The target was a bacterial transcriptional regulator.

Target sequence: MNGPTPRNTAAPASREDWHPADIVAALRKAGWSLRRLSVHNNQYPNSFAKALARPWPKAERLIAEAIGIPPEEIWPTRHAKRLERIARRDQRAAEGRASRPRRRSANPSPTA

Starting nanobody, numbered sequentially: QVQLVESGGGLVQAGGSLRLSCAASGYNVIIDPAGWFRQAPGKEREGVAAMSPGGSLTLYADSVKGRFTISRDKGKNTVYLQMDSLKPEDTATYYCAAEIYYRSSSVSFHWGQGTQVTVSS

The predicted pose of the binder on its target:
Amino acid sequence: MNGPTPRNTAAPASREDWHPADIVAALRKAGWSLRRLSVHNNQYPNSFAKALARPWPKAERLIAEAIGIPPEEIWPTRHAKRLERIARRDQRAAEGRASRPRRRSANPSPTA
Amino acid sequence: QVQLVESGGGLVQAGGSLRLSCAASGYNVIIDPAGWFRQAPGKEREGVAAMSPGGSLTLYADSVKGRFTISRDKGKNTVYLQMDSLKPEDTATYYCAAEIYYRSSSVSFHWGQGTQVTVSS
């Protein structure tokens, strides 16, 4: 029961993620700094700078919103990898999850 | 507390079409990324389609490519699966899954409860 897996790659060709300097510049042109954006979102001032170096979906989304373009245009490689992971989430070795078809995100309520 | 709610399932003749919807219940939520999955009785759940938040990155299972289209309404936090040229083999419970941003809290992964699609020959 290897059902077919999603094998189509992302519709646009894979591109490199933007250089951090280009992200900072785009953010500044939109009237933000990473420090101000971090504080605006109830984070320590240096928090969102970490998203430039390492994947952090929440910060990526907020930075992209501030710039005004989709996050997968800024980080196409990061987002392609995430898309592939969600597509494969239920392909782990068969597990007794038939009654609860959800990934752990909160304490689950049982379903029938 | 946020939940994903699927709708649009039903009974349809082979060759027909259905459009499934998945909406996040809750205020000011953002779906990123989202996927559709299906499970027929006695089979493992399989991925059907997945989509990035801006809609420019999509993936499809080989068995549905060209017949199914994932899309979203950016302004409504709703993700759709348009299913055309349906076959009896497409009969399954269809689930949406997504990572959801709720206000300024951290992202959570969620499954919907499922909607039944039955394709008769």

All structures and outcomes described here were computed, not measured.

## Trial 1: Ser56

Replacing serine 56 with leucine, in the nanobody's CDR2 loop, was predicted to improve binding. The starting design could not be placed reliably on the target. Now Leu56 rested against the target's Pro70 and Glu72 and made a backbone hydrogen bond to Glu72. A larger, nonpolar side chain probably gave the loop a surface to settle on, and this variant became the running best.

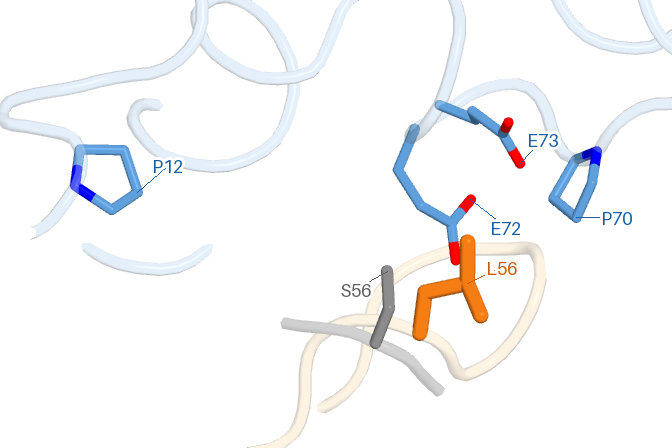
Serine 56 to leucine near Pro70, Glu72 and Glu73, with the old side chain gray, the new one orange and target residues blue. The close-ups each come from a single predicted structure, whose polar contacts are dashed; some don't hold up in repeat predictions, and the text doesn't count them.

## Trial 2: Gly54

Changing glycine 54 to tyrosine, also in CDR2, ranked higher and was kept. Tyrosine preserved glycine's backbone hydrogen bond to the target's Glu72 and added packing against Pro70, Pro71 and Glu72. Aromatic rings pair well with prolines, which may have outweighed two losses nearby: the binder's Pro53 left Pro71, and its Leu57 left Glu72.

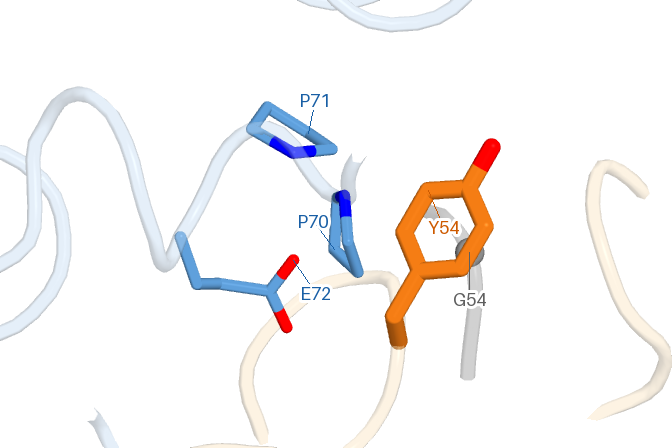
Glycine 54 to tyrosine, with the target's Pro70, Pro71 and Glu72.

## Trial 3: Ser106

Serine 106 to glutamate, in CDR3, left the ranking about the same. The binder's position shifted, but neither residue touched the target consistently, so the added charge apparently had no partner. Serine stayed.

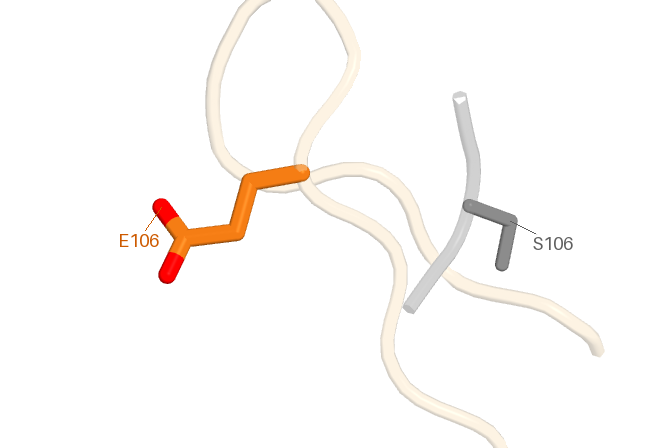
Serine 106 to glutamate, with the old binder overlaid on the new pose and no target residue close enough to draw.

## Trial 4: Phe109

Swapping phenylalanine 109 for leucine in CDR3 made little difference to predicted binding. Both side chains lay against the target's Ile86 and Arg89, suggesting that this contact needed a nonpolar group but not necessarily a ring. The running best kept phenylalanine.

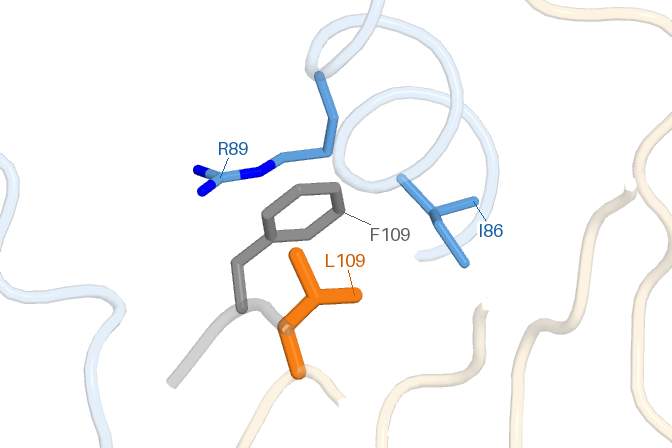
Phenylalanine 109 to leucine, beside the target's Ile86 and Arg89.

## Trial 5: Ala34

Alanine 34 to proline, in CDR1, ranked far lower and was dropped. Alanine had only grazed the target's Ile86, yet with proline the complex could no longer be modelled with confidence. So small a contact hardly explains that. Proline restricts the backbone and lacks an amide hydrogen, so it may have distorted the nanobody itself.

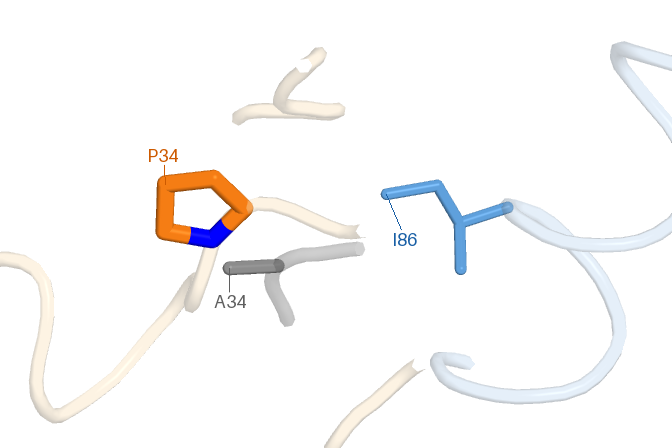
Alanine 34 to proline near the target's Ile86, overlaid on the earlier pose.

## Trial 6: Tyr101

The replacement of tyrosine 101 with isoleucine, in CDR3, was predicted to improve binding and was carried forward. Tyrosine had touched the target's Pro57, whereas isoleucine reached both Pro57 and Lys58.

The binder also moved. Its Arg103 gained a backbone hydrogen bond to Lys58, while its Ser105 packed against Lys58 and hydrogen-bonded to the target's Trp56. In exchange, the binder's Ile30 lost touch with Lys58, and its Asp32 lost a salt bridge to Arg82. The smaller, branched side chain may have let CDR3 sit closer.

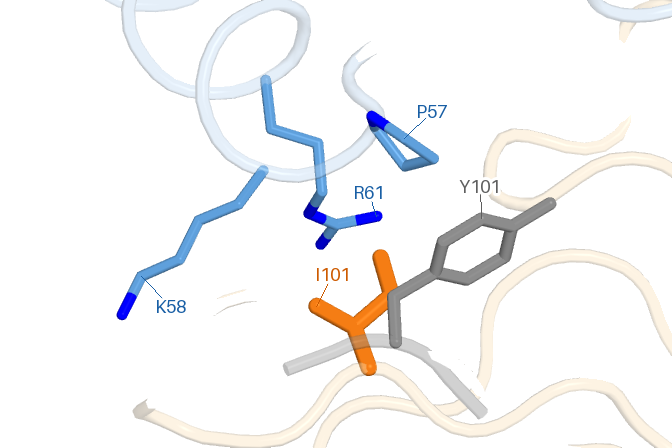
Tyrosine 101 to isoleucine near the target's Pro57, Lys58 and Arg61, with the old binder overlaid on the new pose.

## Trial 7: Phe109

Turning phenylalanine 109 into aspartate ranked lower, so phenylalanine remained. Aspartate traded the packing against the target's Ile86 and Arg89 for a salt bridge to Arg85. In the shifted complex, the binder's Asp32 and Glu99 also paired with Arg61 and Arg82, respectively, and its Val107 met the target's Pro57. Exposed charges compete with water, which may be why these gains did not make up for the lost nonpolar contact.

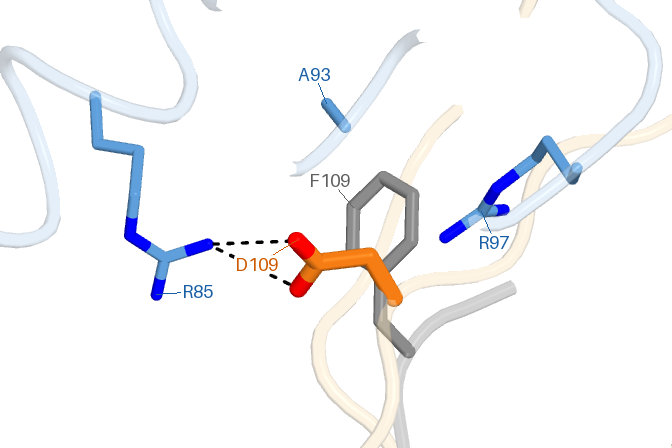
Phenylalanine 109 to aspartate near the target's Arg85, Ala93 and Arg97, with the old binder overlaid on the new pose.

## Trial 8: Tyr54

Reverting tyrosine 54 to glycine was predicted to impair binding greatly. The backbone hydrogen bond to the target's Glu72 survived, but the packing against Pro70, Pro71 and Glu72 vanished and the binder shifted. This supported the idea that the side chain itself mattered, and tyrosine was retained.

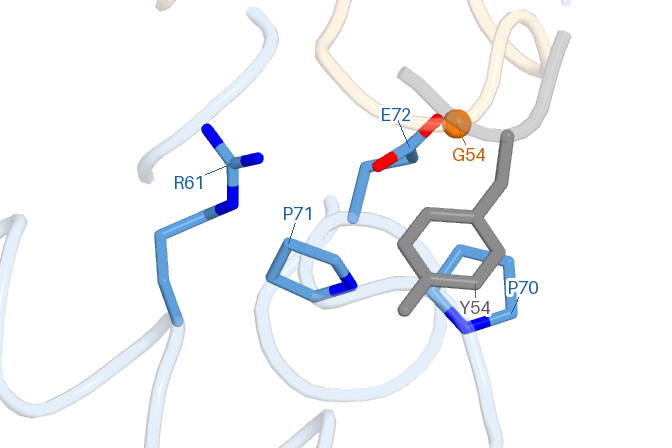
Tyrosine 54 to glycine, with the target's Arg61, Pro70, Pro71 and Glu72.

## Trial 9: Phe109

With phenylalanine 109 changed to tryptophan, the design ranked far lower and was set aside. Tryptophan still met the target's Ile86 and Arg89, but the binder moved, pulling its Ser105 away from Lys58 and its Trp111 away from Arg89. The double ring was probably too bulky for a space that had accepted phenylalanine and leucine.

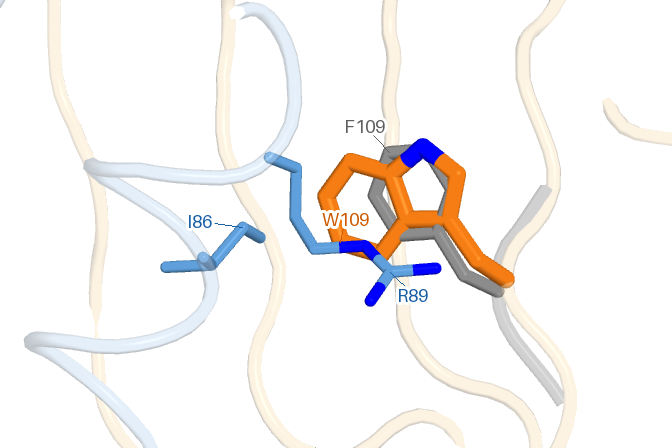
Phenylalanine 109 to tryptophan beside the target's Ile86 and Arg89, with the old binder overlaid on the new pose.

## Trial 10: Ser52

Serine 52 to aspartate, in CDR2, was predicted to impair binding severely. Serine had hydrogen-bonded to the target's Glu72, while the aspartate variant found no dependable binding position. Losing a hydroxyl donor in a possibly tight spot could account for this, perhaps aggravated by repulsion between two acids. Serine was kept.

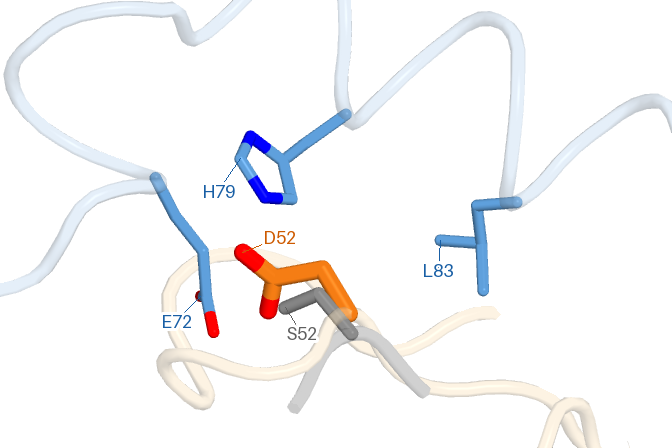
Serine 52 to aspartate near the target's Glu72, His79 and Leu83, overlaid on the earlier pose.

## Trial 11: Leu56

Exchanging leucine 56 for histidine ranked far below the running best, and leucine stayed. Histidine kept the contacts with the target's Pro70 and Glu72, including the backbone hydrogen bond, but lost leucine's packing against Glu73. As the complex rearranged, the binder's Arg72 came near the like-charged target Arg61, and the binder's Arg103 and Ser105 lost their hold on Lys58 and Trp56. A flat, polar ring seemed a poor substitute for leucine, with effects reaching as far as CDR3.

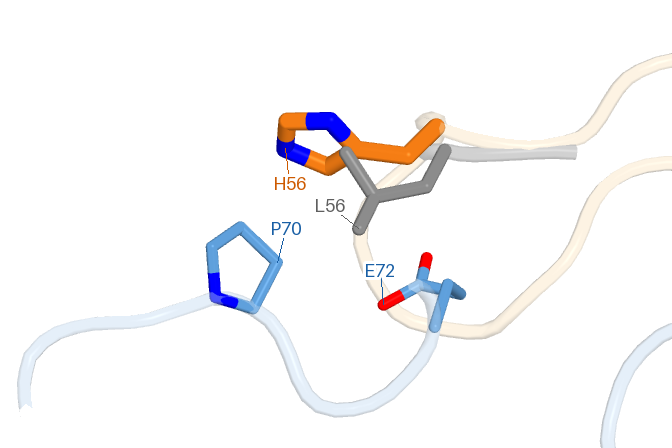
Leucine 56 to histidine beside the target's Pro70 and Glu72, with the old binder overlaid on the new pose.

## Trial 12: Ser52

Replacing serine 52 with tyrosine brought a steep fall in rank and was not adopted. Where serine had bonded to the target's Glu72, tyrosine left the binder's placement uncertain. It also has a hydroxyl, but carries it at the end of a large ring, which likely did not fit.

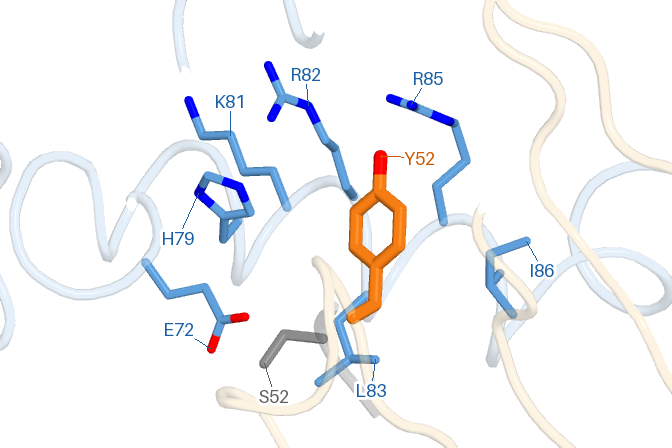
Serine 52 to tyrosine, overlaid on the earlier pose near target residues including Glu72, His79 and Leu83.

## Trial 13: Pro33

Proline 33 to valine, in CDR1, ranked higher and became the running best. Valine kept proline's contacts with the target's Arg82 and Ile86 and added Leu83. The binder shifted so that its Asp32 formed a salt bridge with the target's Arg61, which its Tyr54 now touched too. Valine's branched side chain plausibly suited the nonpolar patch on this helix, and a freer backbone may have helped position Asp32.

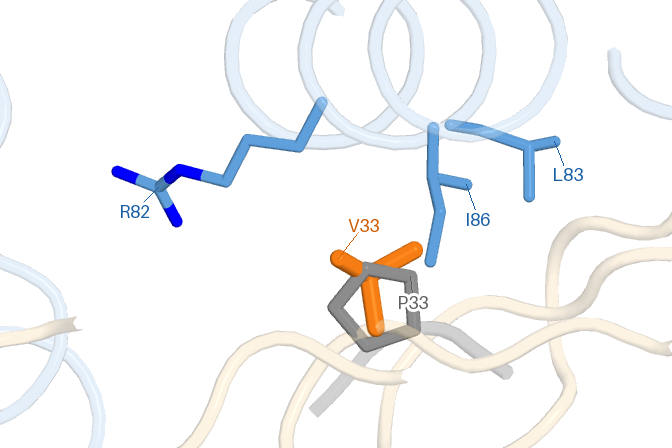
Proline 33 to valine, with the target's Arg82, Leu83 and Ile86.

## Trial 14: Ser52

Changing serine 52 to lysine was predicted to impair binding sharply, so serine remained. Serine had both hydrogen-bonded to and nestled against the target's Glu72, but lysine yielded no reliable complex despite its complementary charge. With acidic, aromatic and basic replacements all ranking far lower, the likeliest common cause was lack of room.

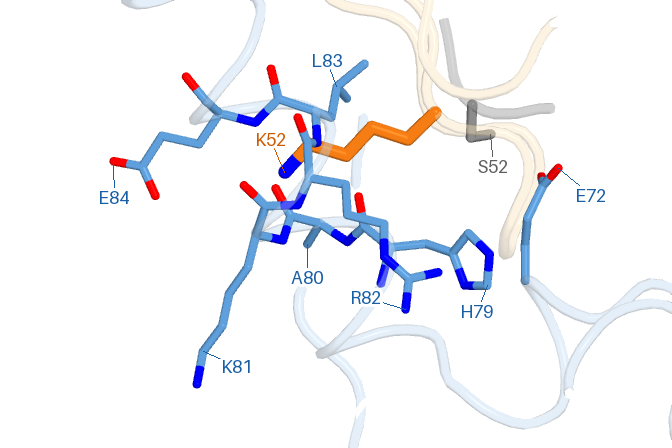
Serine 52 to lysine, overlaid on the earlier pose near target residues including Glu72, His79 and Leu83.

## Trial 15: Ile101

The design ranked lower when isoleucine 101 became leucine, and isoleucine was retained. Leucine still touched the target's Pro57 but contacted Arg61 instead of Lys58, while the binder's Tyr54 lost Arg61. The two residues are isomers, so shape probably decided the result. Like the original tyrosine, leucine missed Lys58.

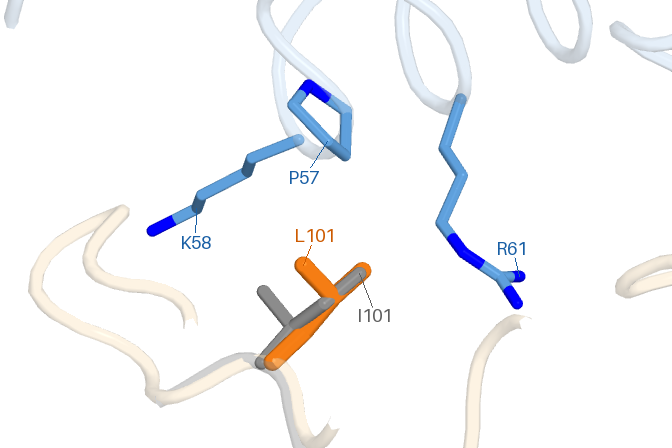
Isoleucine 101 to leucine, with the target's Pro57, Lys58 and Arg61.

## Trial 16: Asp32

Aspartate 32 to glycine, in CDR1, ranked far lower and was discarded. The salt bridge to the target's Arg61 disappeared, and glycine made no lasting contact in its place. The binder shifted, separating its Phe37 from Arg89 and its Tyr54 from Arg61. The charge pair may have held the binder's orientation, though glycine could also have loosened the loop.

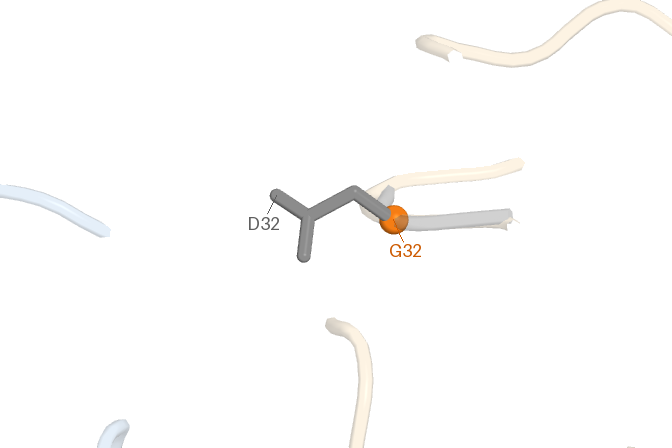
Aspartate 32 to glycine, with the old binder overlaid on the new pose and no target residue close enough to draw.

## What the target wants

The best design overall came from trial 13 and combined four replacements: serine 56 to leucine, glycine 54 to tyrosine, tyrosine 101 to isoleucine and proline 33 to valine. It ranked far above the start, with a confidently predicted interface.

Final nanobody: QVQLVESGGGLVQAGGSLRLSCAASGYNVIIDVAGWFRQAPGKEREGVAAMSPYGLLTLYADSVKGRFTISRDKGKNTVYLQMDSLKPEDTATYYCAAEIIYRSSSVSFHWGQGTQVTVSS

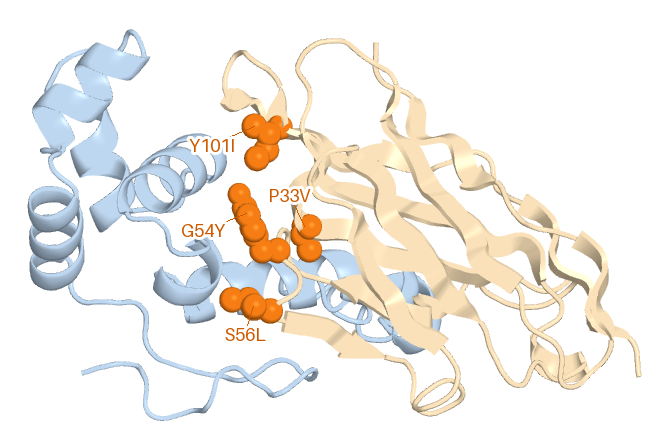
The final complex, with the target pale blue, the binder pale orange and side chains that differ from the start as orange spheres.

The predictions favored a CDR2 loop fitted around the target's Glu72: a small serine at binder position 52, backbone hydrogen bonds from positions 54 to 56, and tyrosine at 54 and leucine at 56 covering the neighboring prolines.

Along the target's helix from Arg82 to Arg89, they favored moderately sized nonpolar side chains, with valine at binder position 33 and phenylalanine or leucine at 109. The binder's framework residues Phe37 and Trp111 also met Arg89, though neither was varied. Isoleucine at binder position 101 best suited the target's Pro57 and Lys58, and aspartate at 32 paired with its Arg61.

The binder changes to avoid, according to the predictions, were larger residues at 52, proline at 34, glycine at 32 or 54, histidine at 56, leucine at 101, and aspartate or tryptophan at 109. Even on this arginine-rich surface, added negative charge brought no predicted gain, while the replacements that ranked higher all supplied packing contacts.